# Fitting an antibody to a cellobiose transporter subunit

The surface this antibody covers on the cellobiose PTS family porter IIB component from Anaerococcus combines a hydrophobic, proline-containing stretch with helices bearing lysines and glutamates. The binder is an Fv, a pair of heavy and light variable domains.

Target: MKNVMLICNAGMSSSVMAKKTTKFLQEKGEDIQVDATTVASADKVFTSDKYDLILVSPQIRMKFDEFSKKAEKNNKKLAQVPFNAYAPIPSGVEAMAKIVLENI

Starting design: VH: EVQLVQSGAEVKKPGASVKVSCKASGYTSDDDIVHWVRQAPGQGLEWIGYILTGYGTTTYARKFQGRVTMTADTSTSTVYMELSSLRSEDTAVYYCARDDKDLLSVLAYWGQGTLVTVSS VL: DVQVTQSPSSLSASVGDRVTITCRSSQSLRGIIGTNLLSWYLHKPGKAPQLLIYEASKRASGVPDRFSGSGSGTDFTLTISSLQPEDFATYYCQQYLVLPFTFGQGTKVEIK

The two are predicted to dock like this:
């Protein structure tokens, strides 16, 4: 099983996006789990052995350069989620799943 | 098995606000998507927006931006929709609705509706 | 915003008639994997809307098989193969491809 962590701004519910994307991927036959956390917990994500891909929510895209340096230092894959993939509707979930598959 | 029970009918004057509640029963999850839809007399259905109950994250149709506020109280499994600066055109039945567990944005579960009448 | 437009706005029919309602979208409703993200609802005065069809052609649980949906892209149809007395209602299509979600203006079906 591969693990993906979505880092988001505090006060945004990324858990719905993570759950719906996980369900979509698994229904497509992909053994991938997507979880969500906040910027406050981001350093733990980059140093953990658990995650095969880290996603940056659009609301914190200004952190992408900082997170890219952390990803490189810790040998982690990183991708930016665009605004159109960050909606809990079918088109958003499909777009997020596509980003996961293209970068994992 | 999900049931949505809404608050009762309201009569309001122009310029006032109204707050409609929607309580889920038979429910164990604190992190769901609740939609609001209205129907004015002689008109069709109109989507107002949704709230993600976990953090209270909201998305509103542009028409309602600045006048609508949705909130959630996960301890009571209740969401609220407040509409301010009411006009006669806001007279409508207001519905809360949830998607099916497996079918995102397919509104399978609806509250009974709340009639809001705005009259002078 | 994506607009959906229904035709006709109203119709009168007898029990047993075949009824056809069309829904036309201002843009394609096909998602990334080709699924048509259109639903149909039945609505009676004093009642909540009832989901009939999702993904353009799939019947919701408990919906009688006289109701069927068809179409793709921009053109969709709801068919009632043999109208029953309980089918007197207003019918709405809804696109759920993009926000804001939008409904057709409705088609009122009146029983003669």
């Amino acid at each position: 099983m591969k693990n993906v962590m979505l880092i988001c701004n505090a006060g945004m519910s990324s858990s719905v996006m993570a759950k719906k994307t996980t369900k979509f991927l698994q229904e497509k036959g992909e053994d991938i789990q997507v979880d969500a956390t906040t910027v406050a917990s981001a350093d733990k994500v980059f140093t953990s052995d658990k995650y095969d891909l880290i996603l940056v929510s659009p609301q914190i895209r200004m952190k992408f350069d900082e997170f890219s340096k952390k990803a490189e230092k810790n040998n982690k894959k990183l991708a930016q989620v665009p605004f159109n993939a960050y909606a809990p509707i079918p088109s958003g979930v499909e777009a997020m799943a596509k980003i996961v598959l293209e970068n994992i | 098995e999900v049931q949505l029970v809404q608050s009762g009918a309201e009569v309001k004057k122009p310029g006032a606000s109204v707050k409609v509640s929607c309580k889920a029963s038979g429910y164990t999850s604190d992190d769901d998507i609740v939609h609001w839809v209205r129907q004015a007399p002689g008109q069709g259905l109109e989507w107002i927006g949704y709230i993600l109950t976990g953090y209270g994250t909201t998305t509103y149709a542009r028409k309602f931006q600045g006048r609508v506020t949705m909130t959630a109280d996960t301890s009571t499994s209740t969401v609220y929709m407040e509409l301010s600066s009411l006009r006669s055109e806001d007279t409508a039945v207001y519905y809360c609705a949830r998607d099916d567990k497996d079918l995102l944005s397919v509104l399978a579960y609806w509250g009974q509706g709340t009639l809001v009448t705005v009259s002078s | 915003d994506v607009q959906v437009t229904q035709s006709p706005s109203s119709l009168s029919a007898s029990v047993g008639d075949r009824v056809t309602i069309t829904c036309r979208s201002s843009q394609s409703l096909r998602g990334i994997i080709g699924t048509n993200l259109l639903s149909w609802y039945l609505h009676k005065p004093g009642k909540a809307p009832q989901l009939l069809i999702y993904e353009a052609s799939k019947r919701a649980s408990g919906v009688p098989d006289r109701f069927s949906g068809s179409g793709s892209g921009t053109d969709f149809t709801l068919t009632i193969s043999s109208l029953q007395p309980e089918d007197f209602a207003t019918y709405y299509c809804q696109q759920y491809l993009v926000l804001p979600f939008t409904f057709g203006q409705g088609t009122k079906v009146e029983i003669k």

Numbering runs sequentially along each chain, without an antibody numbering scheme. Binder residues are marked heavy or light, and unmarked residues belong to the target. At the start, the heavy chain covers the region from G11 to K23, the light chain reaches F24 and E94, and both meet around P88, I89 and P90.

All structures and binding outcomes here are computed, and none has been checked by experiment. Each candidate is built from and compared with the incumbent, the best design so far.

## 1. What does heavy Y50→M do?

Predicted affinity stays about the same, so the starting design remains the incumbent. Methionine rests against P88 as the CDR-H2 tyrosine does, suggesting that this contact does not require a ring.

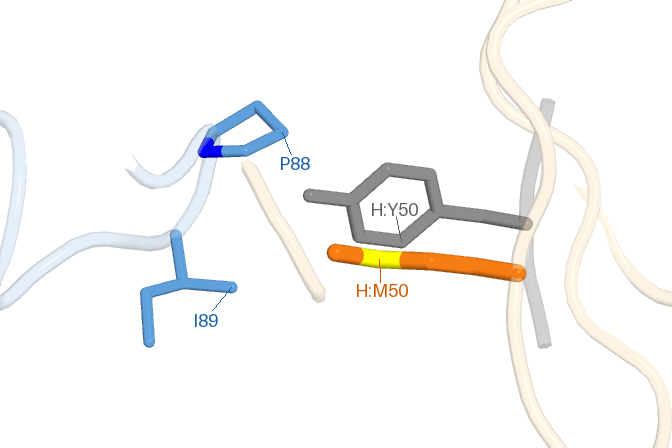
Heavy Y50→M beside P88 and I89, with the old side chain gray, the new one orange and target residues blue. Dashes in these pictures mark polar contacts in a single prediction; the description keeps to bonds found in a majority of the models.

## 2. How does light I33→F fare?

This candidate is predicted to bind better and becomes the incumbent. The CDR-L1 isoleucine touches F24 and E94, while phenylalanine also reaches A97, K98 and L101. The larger ring probably fills the space between the helices more fully.

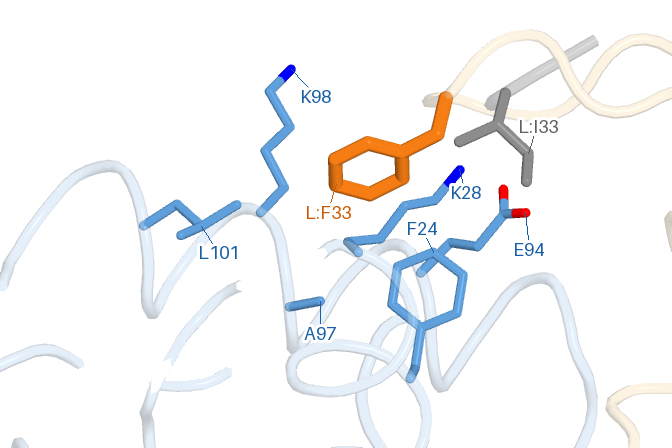
Light I33→F among F24, E94, A97, K98 and L101.

## 3. What follows from light F33→Y + light L37→Y?

Predicted affinity increases, and both changes carry forward. Light Y33 trades A97 and L101 for K28. Where leucine touches only P90, light Y37 also lies against E94 and hydrogen-bonds to it, a plausible use of both ring and hydroxyl. This pair alone cannot show which change matters.

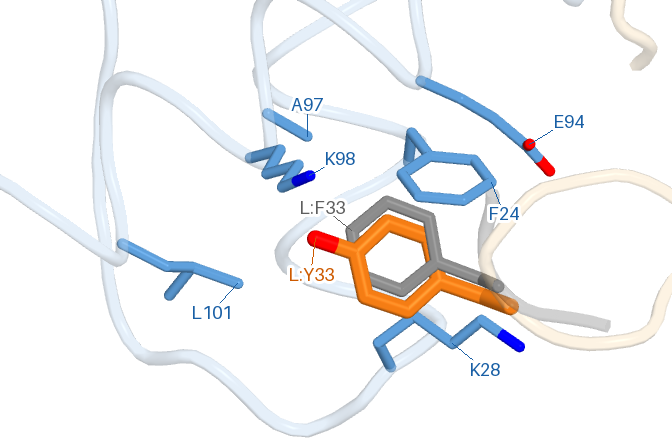
Light F33→Y among F24, K28, E94, A97, K98 and L101.

## 4. What about the reversal, light Y33→F?

Predicted binding is essentially unchanged, and the incumbent keeps its tyrosine. Phenylalanine regains A97 and L101 and gives up K28. Since either ring serves, light Y37 is the likely source of the previous gain.

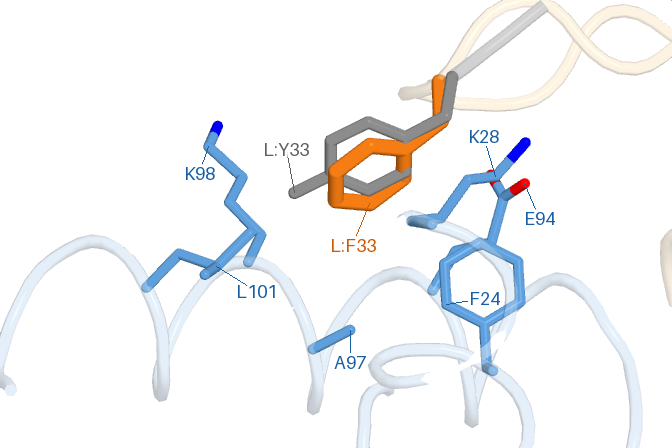
Light Y33→F with F24, K28, A97 and L101 nearby.

## 5. How does heavy T57→I + light I32→V compare?

The pair is predicted to weaken binding and is dropped. Heavy I57 makes fuller contact with S13 than threonine does. The shorter light V32 keeps its backbone hydrogen bond to E94 but loses packing against E94 and K98, and heavy S105 leaves P90. Lost packing may explain the result, though neither change is tested alone.

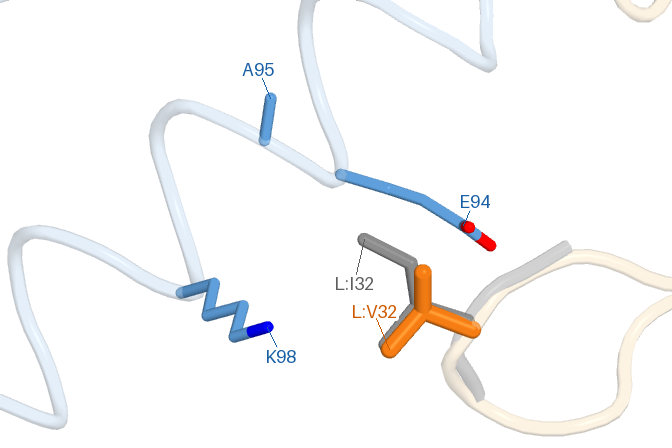
Light I32→V beside E94, A95 and K98.

## 6. What happens with light G31→A + light F101→S?

Predicted affinity holds level, so neither change is kept. Alanine adds a methyl group against E94, which glycine only grazes, while serine in CDR-L3 gives up phenylalanine's contact with I89. The effects may cancel, or both may be small.

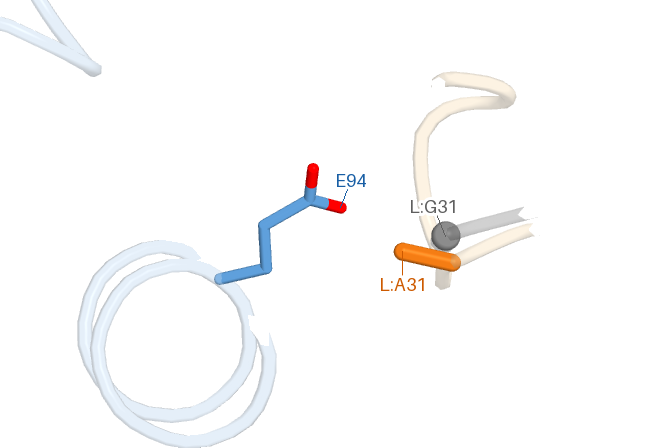
Light G31→A next to E94.

## 7. Does heavy L52→I alter binding?

The candidate is predicted to bind about as well as the incumbent, which stays. Leucine sits against S13 and P88, whereas isoleucine only brushes V16 and P88. Heavy D31 also swaps its S15 hydrogen bond for a K19 salt bridge, so this region seems to allow several arrangements.

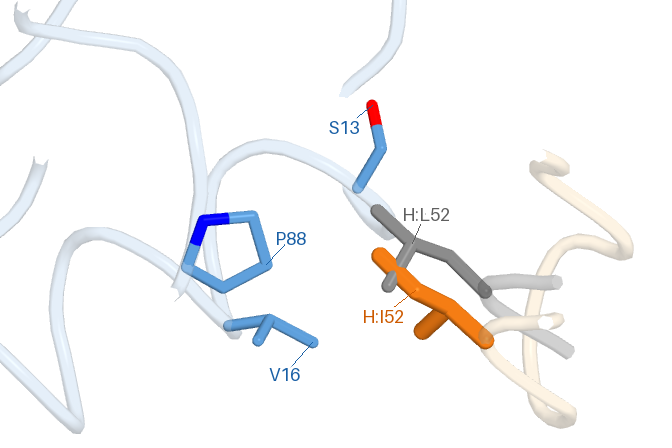
Heavy L52→I near S13, V16 and P88.

## 8. Where does heavy L104→E + light L99→S land?

Predicted affinity is similar, and the pair is set aside. In CDR-H3, glutamate replaces leucine's packing against K20, P90 and V93 with salt bridges to K20 and K23, while heavy D102 loses its own bridge to K23. Light S99 retains little of leucine's contact with I89. Charge pairing may offset the lost hydrophobic contact.

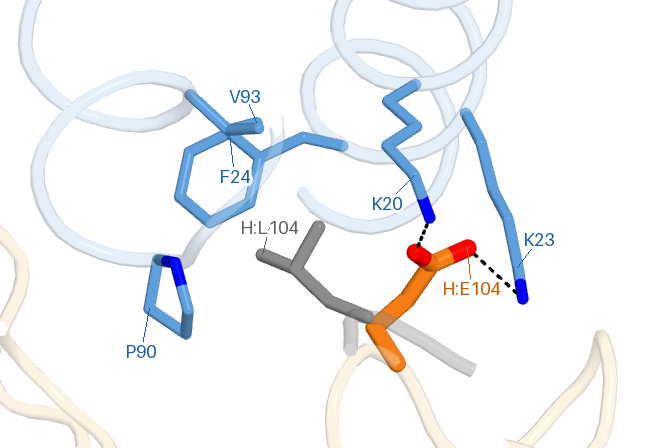
Heavy L104→E among K20, K23, P90 and V93.

## 9. What is the effect of heavy D31→W?

Predicted binding hardly moves, and the incumbent stands. The CDR-H1 aspartate hydrogen-bonds to S15 and touches V16, while tryptophan finds no lasting partner. Those contacts apparently contribute little.

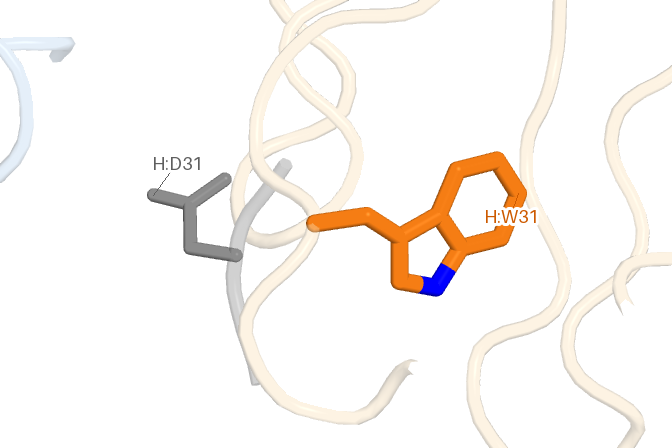
Heavy D31→W, with the old binder overlaid on the new pose and no target residue close enough to draw.

## 10. How about heavy D99→Y + light F101→V?

There is no appreciable shift in predicted affinity, so neither change carries forward. Heavy Y99 exchanges a salt bridge with K20 for packing against that lysine and a hydrogen bond to the P88 backbone, possibly an even trade. The smaller light V101 loses contact with I89.

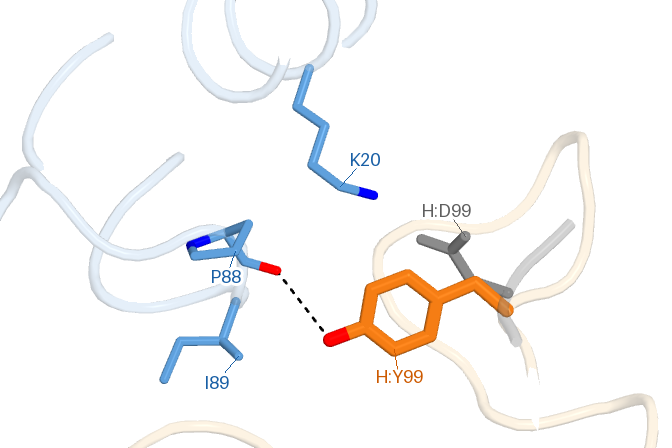
Heavy D99→Y beside K20, P88 and I89.

## 11. What comes of light Y33→Q + light L99→W?

This candidate is predicted to bind far worse and is discarded. Glutamine keeps F24 and E94, adding a hydrogen bond from its backbone to the latter, but loses K28 and K98. Tryptophan keeps I89 and adds A87. Either the missing ring or the added bulk could be responsible.

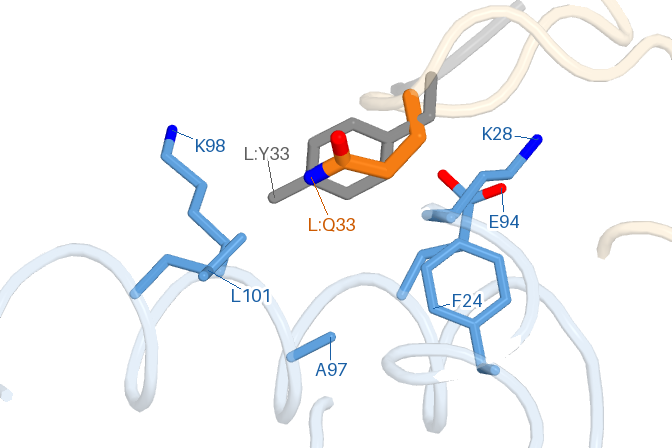
Light Y33→Q among F24, K28, E94 and K98.

## 12. What does light Y33→L do?

Predicted affinity decreases, so tyrosine stays. Leucine touches F24 and K28 but misses E94 and K98. Together with the starting isoleucine, this suggests that hydrophobicity alone is insufficient and that an aromatic ring spans the helices better.

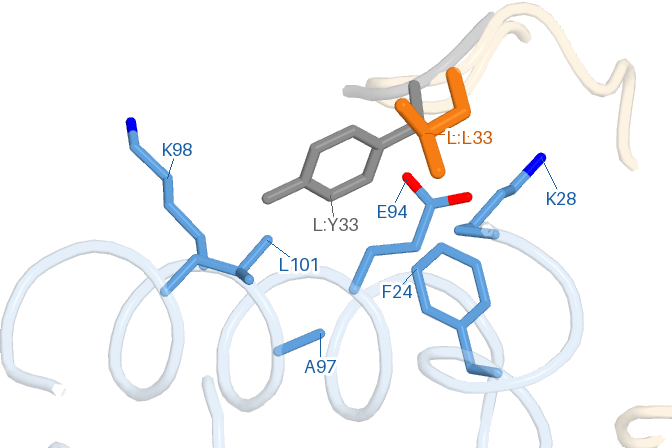
Light Y33→L alongside F24, K28, E94 and K98.

## 13. How does heavy D99→S + light Y96→F fare?

The prediction is a tie, which leaves the incumbent in place. Light F96 still contacts P90 without the hydroxyl. Heavy S99 loses the K20 salt bridge, and heavy S105 its hydrogen bond to P88. New bonds from heavy D31 to K19 and heavy Y55 to S15 may compensate.

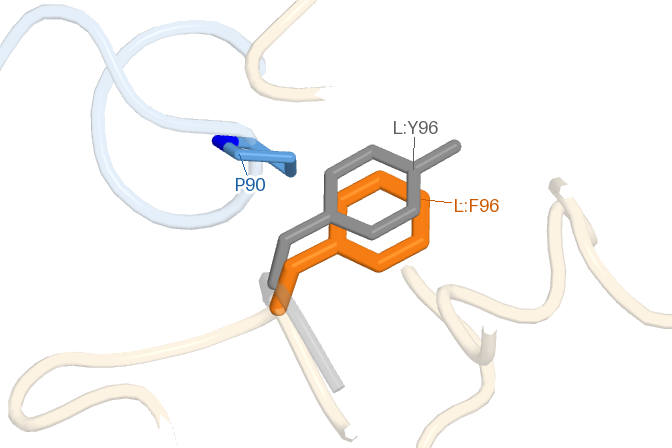
Light Y96→F next to P90.

## 14. What happens with heavy D102→E + light I32→P?

Predicted affinity decreases sharply, and both changes are dropped. Heavy E102 loses aspartate's salt bridge and only skims K23 and E27. Light P32 loses K98 and the backbone hydrogen bond to E94, which proline has no amide hydrogen to donate. Proline is the likelier cause, since candidate 8 tolerates losing the heavy D102 bridge, although there another residue takes over K23.

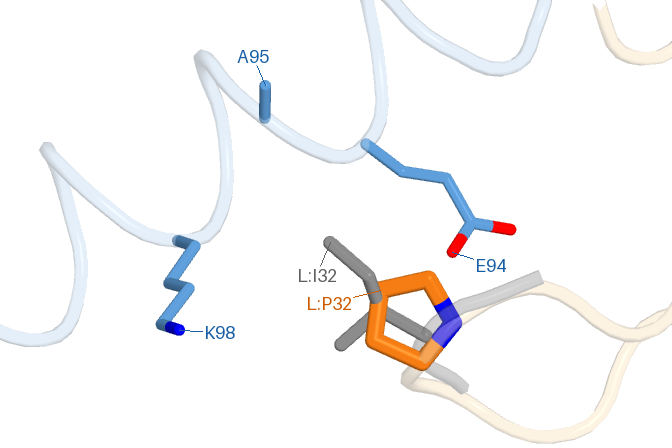
Light I32→P near E94, A95 and K98.

## 15. How does heavy Y50→H + heavy S105→N compare?

It is predicted to bind worse and is not kept. Histidine leaves P88 and only grazes I89. Asparagine preserves serine's hydrogen bond to the P88 backbone but loses P90. Poorer coverage of the prolines is a plausible cause, though the changes cannot be separated.

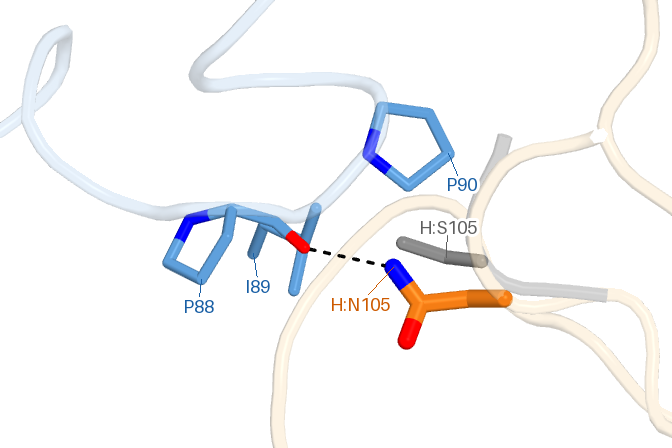
Heavy S105→N beside P88, I89 and P90.

## 16. What follows from heavy Y55→M?

Predicted binding remains comparable, and the incumbent is retained. Tyrosine lies along G11, M12 and S13, while methionine touches only M12. Broad coverage of this loop appears optional.

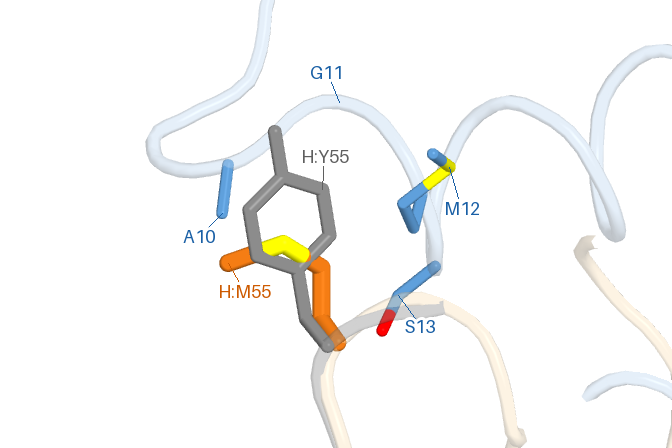
Heavy Y55→M along A10, G11, M12 and S13.

## 17. Where does heavy L104→M land?

It matches the incumbent in predicted affinity and does not replace it. Methionine keeps P90 and V93 and trades K20 for F24, so a flexible hydrophobic side chain seems to do leucine's job.

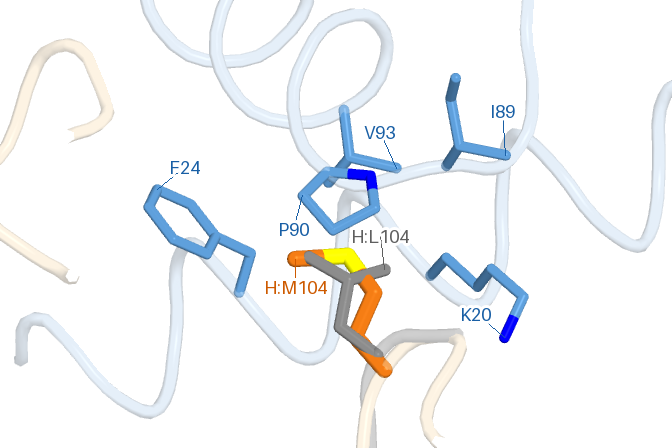
Heavy L104→M among K20, F24, P90 and V93.

## 18. What is the effect of heavy D99→E?

The change is predicted to strengthen binding and is kept. Both acids form a salt bridge with K20, but glutamate's extra methylene may allow better geometry. Meanwhile, heavy D31 moves from S15 and V16 to a salt bridge with K19, and heavy L52 trades P88 for V16. Similar shifts occur in candidates that tie, so the contacts do not fully explain the gain.

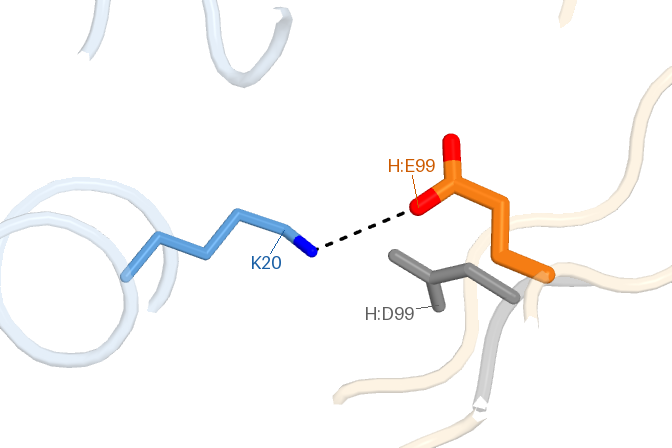
Heavy D99→E next to K20.

## The best design and what the target wants

The best design combines light I33→Y + light L37→Y + heavy D99→E. It is predicted to bind far better than the start, with a confidently modelled interface.

Final design: VH: EVQLVQSGAEVKKPGASVKVSCKASGYTSDDDIVHWVRQAPGQGLEWIGYILTGYGTTTYARKFQGRVTMTADTSTSTVYMELSSLRSEDTAVYYCAREDKDLLSVLAYWGQGTLVTVSS VL: DVQVTQSPSSLSASVGDRVTITCRSSQSLRGIYGTNYLSWYLHKPGKAPQLLIYEASKRASGVPDRFSGSGSGTDFTLTISSLQPEDFATYYCQQYLVLPFTFGQGTKVEIK

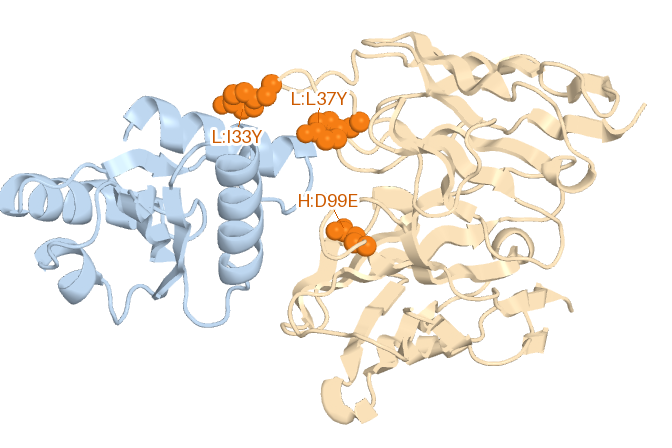
The whole final complex, with the target pale blue, the binder pale orange and side chains that differ from the start as orange spheres.

The predictions favor a CDR-L1 fitted closely around E94. That means an aromatic ring, phenylalanine or tyrosine, at light 33 to span F24 and K98, and tyrosine at light 37 to cover P90 and hydrogen-bond to E94. Isoleucine at light 32 supplies both packing and a backbone hydrogen bond.

On the heavy chain, they favor glutamate at heavy 99 opposite K20, although uncharged residues there match aspartate in paired changes. Heavy Y50 and heavy S105 cover P88 and P90, with methionine an acceptable substitute for the tyrosine. Heavy 31, 52, 55 and 104 tolerate the substitutions tried.

The clearest thing to avoid is an aliphatic side chain in place of the ring at light 33. The predictions also disfavor candidates with valine or proline at light 32, glutamine at light 33 alongside tryptophan at light 99, or reduced contact with both prolines, though each of these warnings rests on a pair of changes.